# Designing a minibinder for corrinoid adenosyltransferase

The target is a bacterial corrinoid adenosyltransferase.

Target sequence: MSIVTKTGDGGTTGLFGGERLPKDHPRIHAYGTVDELNAAIGVARATSGMPAGINVQLLEIQHMLFRVGGDLATPLTKRAKEDRVSPDHTKKIEGWLSALEELLPPQTAFILPGGSPASASLHLARTICRRAERWVVALSATEEINAEVRVFLNRLGDYLFLAARMTNVGAGIPEQEVEY

Starting binder sequence: DKELKKMIKKALKEAMKKLKKHDNPLAKHLKKAVKRLMKKLKAGKDKEKILEAVKLIEIMIKSL

This is the structural model for those sequences.
Amino acid sequence: MSIVTKTGDGGTTGLFGGERLPKDHPRIHAYGTVDELNAAIGVARATSGMPAGINVQLLEIQHMLFRVGGDLATPLTKRAKEDRVSPDHTKKIEGWLSALEELLPPQTAFILPGGSPASASLHLARTICRRAERWVVALSATEEINAEVRVFLNRLGDYLFLAARMTNVGAGIPEQEVEY
Amino acid sequence: DKELKKMIKKALKEAMKKLKKHDNPLAKHLKKAVKRLMKKLKAGKDKEKILEAVKLIEIMIKSL
């Protein structure tokens, strides 16, 4: 059985639920960018020096991002099963975010993304997360979507920033402040 | 709520004991964080946030 179907050669793709859209539709961009985000997190997790505590959380995030992607790919007009993003998913991120806030000193200046390879990788994932959120906002302007998806991605972006700071702390690498 | 505070205090004391066995940047940072969290706990502030921080510290200690 061939995995090459050629149904996308004309610049369209199928949605879960049967509808076809242009490959540049905001919905395709939204869940495609979530897929890219998940891959970037996979890169970060594979990077030497990722603290085990953060790595465990990132693994759970990767599983949740499959749920986010599926939610975005499934129009609300289709019957939503228990596979939608829920406030409980966001609350889990918020708890981890809160823990990181308590462990890190207050930040009084803008910092350059970088330092350890693990921190640099997390910052890259953070920027991809922000782009995914922007596509979700764009999609929501023209279609009803599960509002929890945007909330989840917004919190995840903040988490990735603090996680990146924590990996530098763990490596003993000081943050580099922006020079003006 | 007194029980939560007692549980958190015990966990912070145990974390400090384990952290003192290590001399690396993460352990050094977490020792400072535990001291700061104990001070916040005595002040009666943010018990739930402190609990989440303790949970993360415990996971990080396992990898030291």

All structures and binding effects here come from computation rather than measurement.

## Binder helix 3 against the target's helices

Q: Does the binder's A53L variant lose or gain predicted affinity relative to the starting design?

A: It loses a great deal. In helix 3, the binder's A53 rests against target A99 and E102. With leucine, no reliable binding arrangement emerges, which suggests there is too little room for a larger side chain. The starting design remains the current lead.

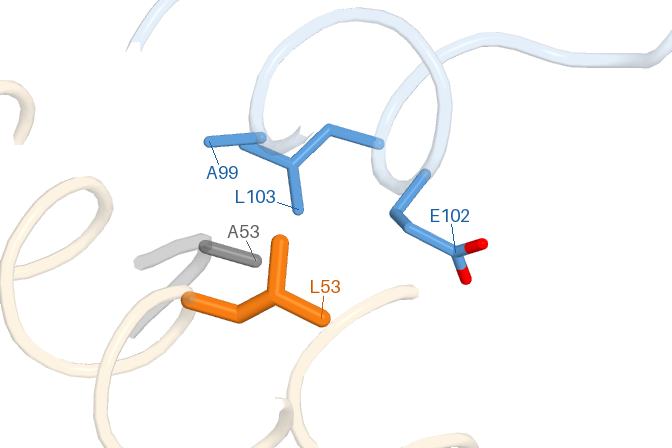
A53L beside target A99, E102 and L103, with the old side chain in gray, the new one in orange and target residues in blue. Only one of the repeated predictions is pictured each time, with dashes for its possible hydrogen bonds; only those that persist from model to model count as bonds in the text.

Q: What happens to binding if I59Y is introduced?

A: Predicted binding falls sharply. The binder's I59, further along helix 3, lies against target G53. The tyrosine variant cannot be placed with confidence, perhaps because its ring is too bulky for such a close approach. I59 is kept.

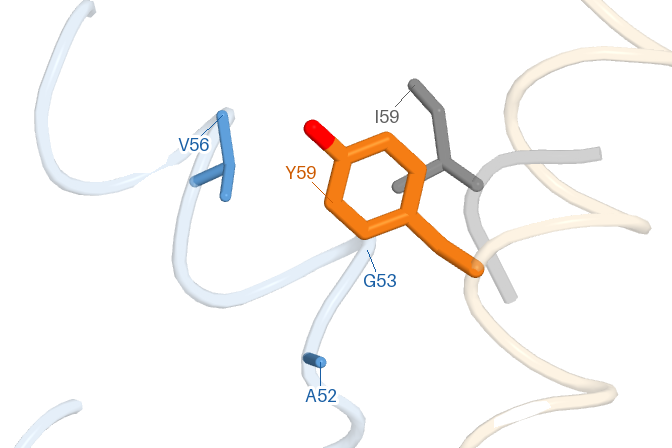
I59Y near target A52, G53 and V56.

## Around target M166 and L103

Q: Does L26M damage binding to the target?

A: It doesn't; predicted binding improves. In helix 2, the binder's L26 contacts only target G170, whereas methionine also reaches P51 and M166. Its flexible, unbranched chain probably fits this nonpolar patch better. Binder A53 also gains contact with target L103, and L26M is carried forward.

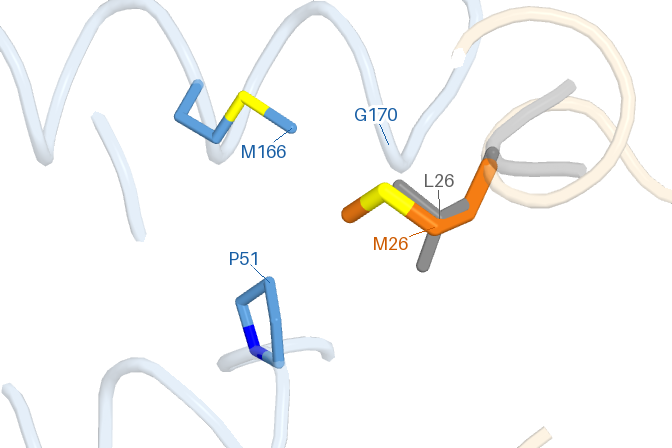
L26M with target P51, M166 and G170.

Q: Does I57T bring about stronger binding than that of the current lead?

A: Yes, stronger binding is predicted. The binder's I57 in helix 3 presses on target L103, which threonine only grazes. Meanwhile, binder L30 and A33 gain contact with L103, and binder M60 with target P51. Replacing isoleucine may let these neighbours settle closer. I57T joins L26M in the current lead.

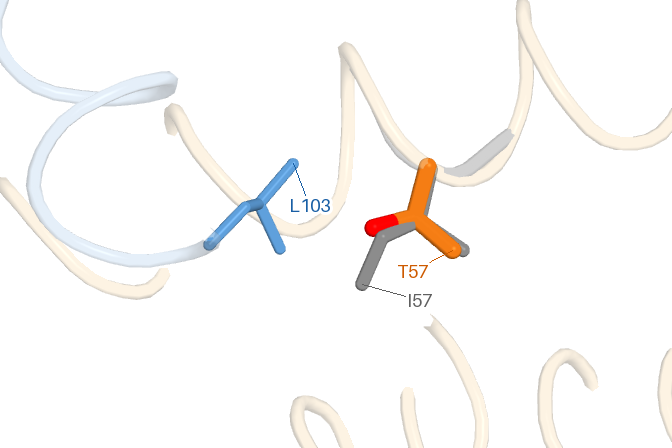
I57T beside target L103.

Q: Would swapping the current lead for the M26W variant improve the binder?

A: No, it is a large predicted setback. The binder's M26 fits among target P51, M166 and G170, but tryptophan yields no dependable complex. A broad, rigid ring is probably more than this patch can accommodate. M26 stays.

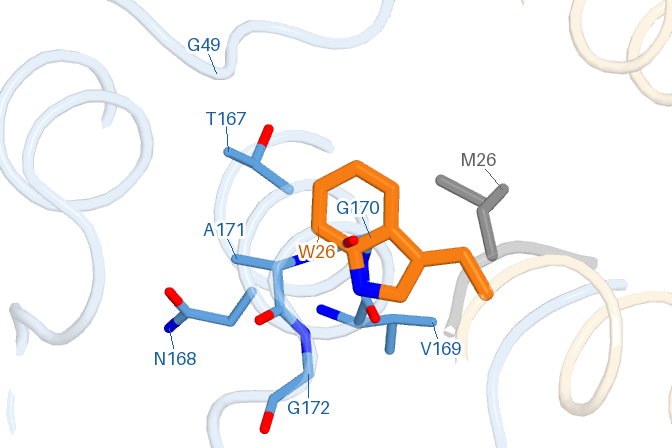
M26W laid onto the earlier design's pose, near target G49 and T167 through G172.

## Along both binder helices

Q: How does R36H/T57M/M60N affect the binder's recognition of the target?

A: Predicted recognition suffers. In helix 2, binder H36 lacks arginine's hydrogen bond to the backbone of target E102. In helix 3, M57 skims target L103 as threonine does, while N60 trades packing against target P51, G53 and I54 for hydrogen bonds to the backbone of A52 and G53.

Elsewhere, binder M26 gains a backbone hydrogen bond with target G170, and binder K49 and A53 meet target S98 and A99, respectively. However, binder L30 and A33 lose target L103, and binder E52 loses target G95. The gains apparently fail to repay the losses, though no single mutation can be blamed. The candidate is dropped.

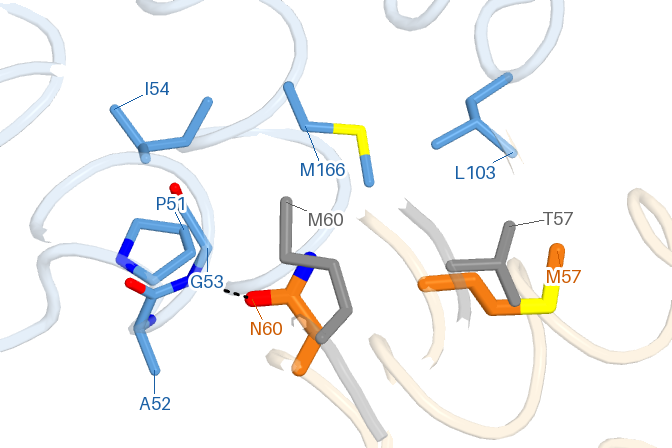
M60N and T57M with target P51, A52, G53, I54, L103 and M166.

Q: Does the E52R variant lose or gain affinity relative to the current lead?

A: Neither gain nor loss is predicted. The binder's E52 in helix 3 touches target G95 and A99, and arginine retains only G95. Binder M60 loses target P51, but binder D46 no longer sits near the like charge of target E102. These small changes may offset each other. E52 is retained.

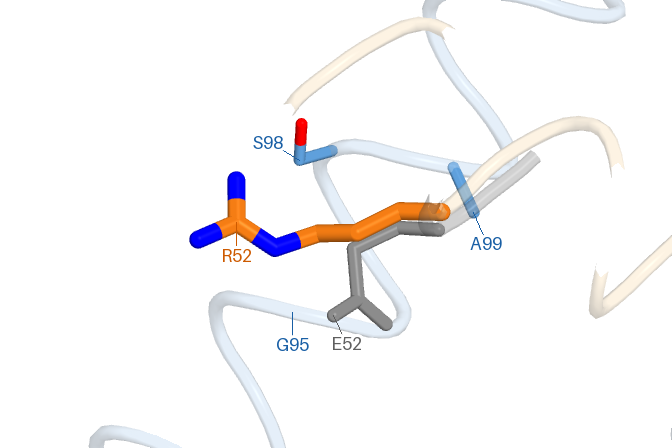
E52R with target G95, S98 and A99.

Q: What happens to binding if T57M is introduced alone?

A: Predicted binding stays about level. Either side chain only brushes target L103. Binder L56 gains target G53, while binder M60 loses target P51 and G53. Since methionine does about as well as threonine, small size or polarity alone cannot explain the benefit of I57T. The result also points to R36H, M60N or a combined effect in the earlier triple mutant. T57 stays.

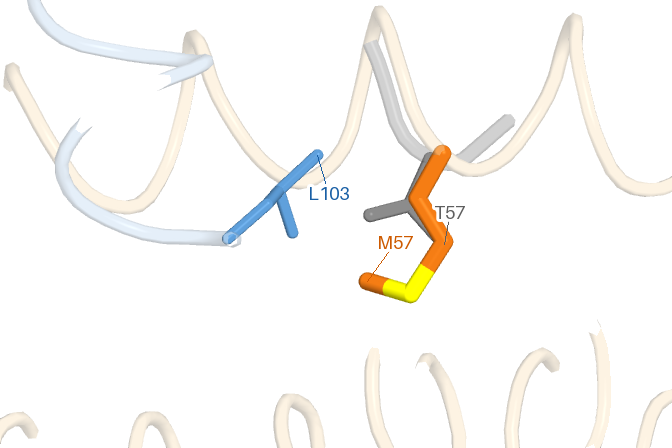
T57M beside target L103.

## Facing target A99 to L103

Q: Does A33R/K49E/E52R damage binding to the target?

A: It does; predicted binding suffers badly. Binder R33 in helix 2 keeps alanine's contact with target L103 and adds hydrogen bonds to the backbone of E102 and L104, but binder R36 loses its own bond to E102. In helix 3, K49E turns a lysine resting on target E102 into a nearby like charge, and R52 holds target G95 but not A99. Binder L37 and S63 gain contact with target E102 and A52, respectively.

E52R alone changes little, so charge repulsion and displacement of R36 are plausible causes, though neither is isolated. The current lead stands.

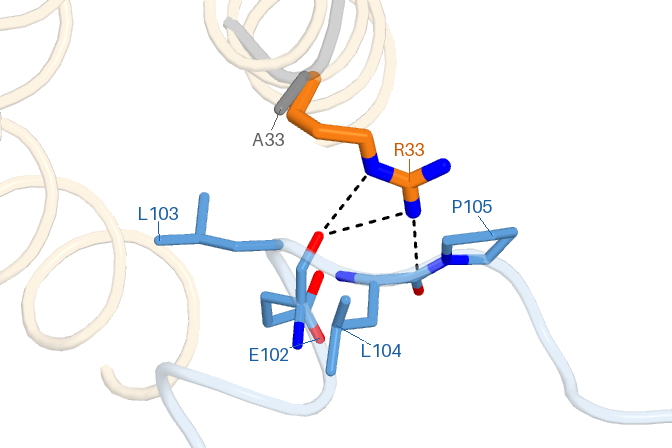
A33R with target E102, L103, L104 and P105.

Q: Does R36K/L56R/S63A bring about stronger binding than that of the current lead?

A: No, predicted binding weakens greatly, and the modelled complex is too uncertain to interpret. In the current lead, binder R36 bonds to the backbone of target E102, binder L56 nestles against target A99, L100 and L103, and binder S63 grazes target A52 and G53. Putting a charge into the nonpolar site of L56 is a likely cost, but the other mutations may contribute. None is kept.

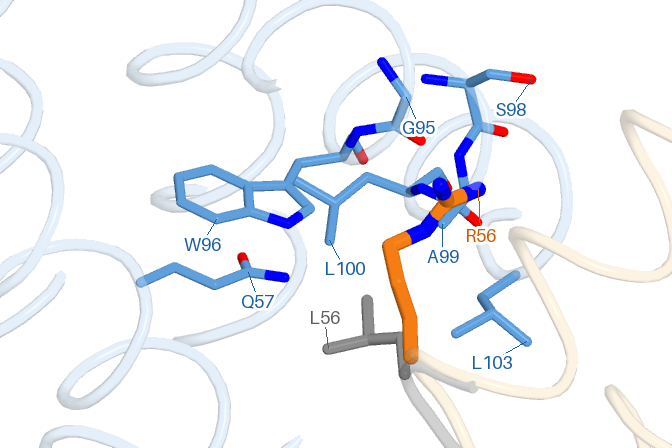
L56R laid onto the earlier design's pose, near target Q57, W96, A99, L100 and L103.

Q: Would swapping the current lead for the K40E variant improve the binder?

A: No, it is a predicted setback. The binder's K40 in helix 2 forms a salt bridge with target E102. Glutamate replaces that attraction with two neighbouring negative charges, which probably explains the decline. K40 stays.

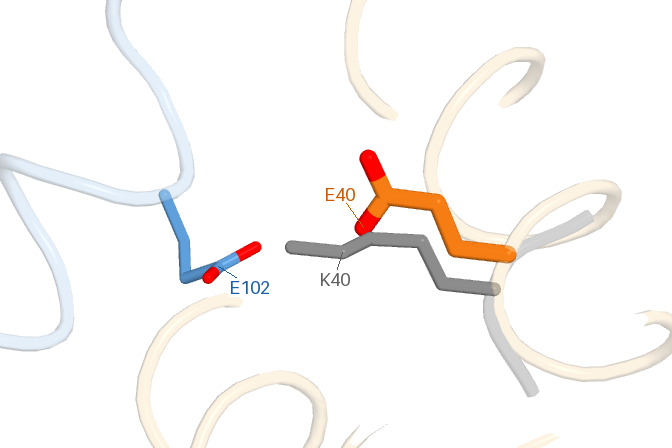
K40E opposite target E102.

## The contact face of binder helix 2

Q: How does M26L affect recognition of the target?

A: Predicted recognition suffers. Restoring leucine keeps the contact with target G170 but gives up P51 and M166, and binder M60 loses target P51 and G53. Methionine's reach appears to matter with T57 present too, so M26 remains.

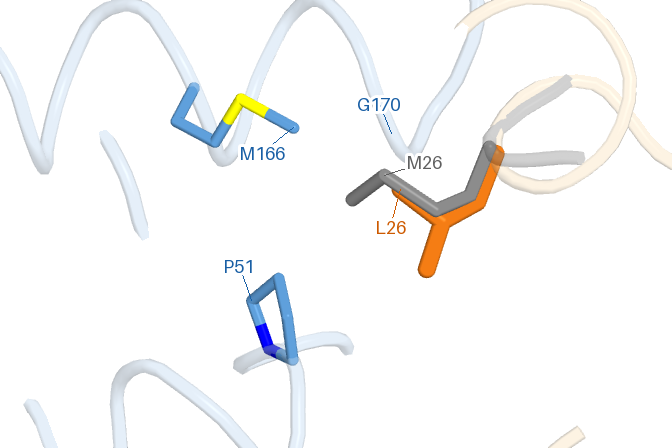
M26L with target P51, M166 and G170.

Q: Does the H29Y variant lose or gain affinity relative to the current lead?

A: It loses predicted affinity. The binder's H29 hydrogen-bonds to the backbone of target L103 and leans on V169. Tyrosine keeps both interactions and adds packing against target L103 and P105, while binder R36 gains a bond to the L103 backbone. Yet binder L30 and A33 lose target L103, and binder E52 loses target G95. The larger ring may make its own contacts at its neighbours' expense. H29 is kept.

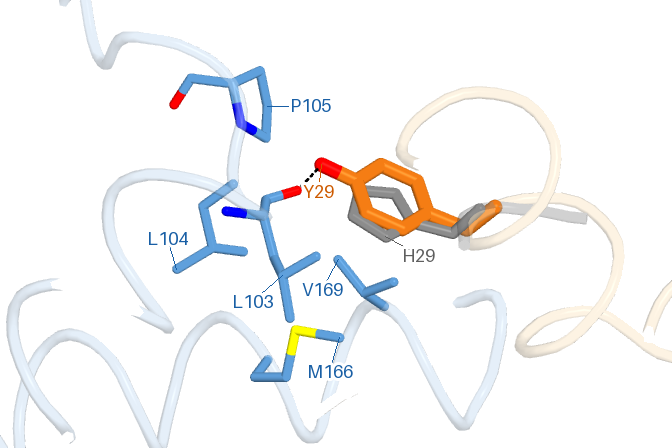
H29Y with target L103, L104, P105, M166 and V169.

Q: What happens to binding if L37N is introduced?

A: Predicted binding decreases. At binder position 37, both residues make only glancing contact with target E102 and L103, so the contacts do not explain the result. Asparagine may simply support the helix less well than leucine. L37 stays.

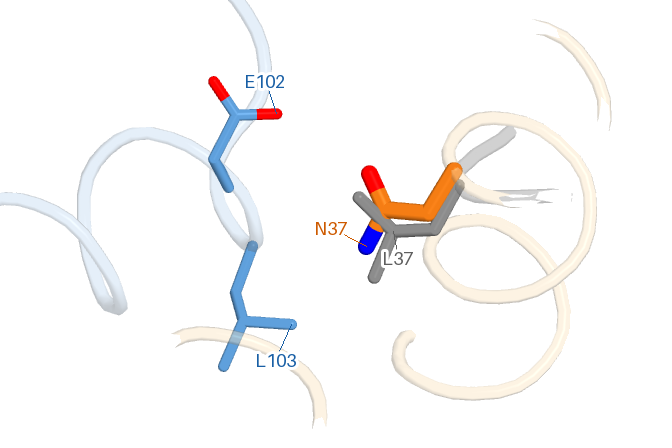
L37N near target E102 and L103.

## Binder helix 3 beside target P51 to I54

Q: Does I59A/M60I/S63G damage binding to the target?

A: It doesn't; predicted binding improves. Binder I59 rests on target G53, whereas A59 only skims A52 and G53. Binder M60 lies against target P51, G53 and I54, whereas I60 lightly touches P51, G53 and M166. Binder S63 grazes target A52 and G53, and G63 only A52.

As these contacts lighten, binder L56 gains target G53. A slimmer helix end may let L56 seat more fully, though no single mutation can take the credit. All three are carried forward.

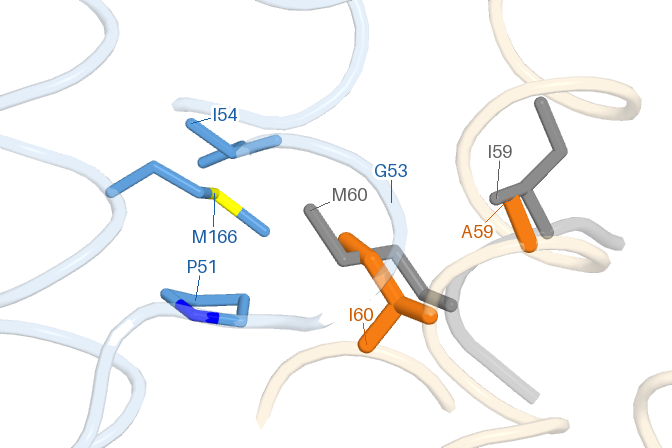
M60I and I59A with target P51, G53, I54 and M166.

## The whole interface

The best design overall carries L26M/I57T/I59A/M60I/S63G. It is predicted to bind far better than the starting design, and its interface is modelled with confidence.

Final binder sequence: DKELKKMIKKALKEAMKKLKKHDNPMAKHLKKAVKRLMKKLKAGKDKEKILEAVKLTEAIIKGL

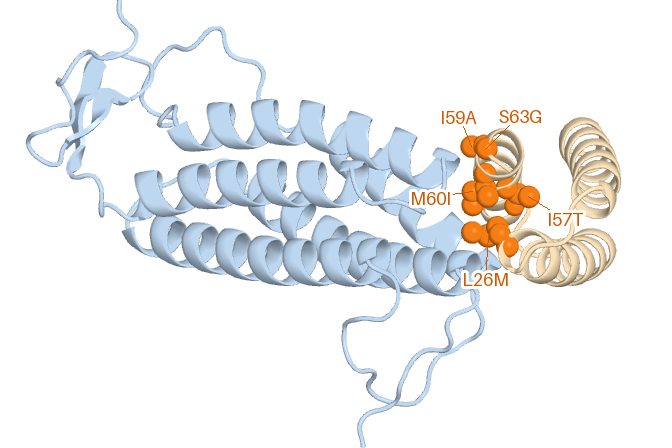
The final complex, with the target in pale blue, the binder in pale orange and side chains that differ from the start as orange spheres.

The predictions favor a binder that surrounds target L103 with nonpolar side chains: L30 and A33 from helix 2, and a small A53 and a larger L56 from helix 3. At the neighbouring patch, they prefer a flexible methionine at binder position 26 to reach target P51, M166 and G170, while binder P25 covers target A171 and G172.

The favored polar contacts come from binder H29 and R36, which hydrogen-bond to the target backbone, and from a positive charge at binder position 40 opposite target E102, which binder K49 also touches. Binder position 57 does well with threonine or methionine, 52 tolerates either charge, and 37 prefers leucine to asparagine. A59, I60 and G63 are favored as a set.

The predictions disfavor the bulkier replacements tried at binder positions 26, 29, 53 and 59, a negative charge facing target E102, and probably a charge in place of binder L56. They also suggest avoiding mutations that gain contacts locally while loosening the packing around target L103.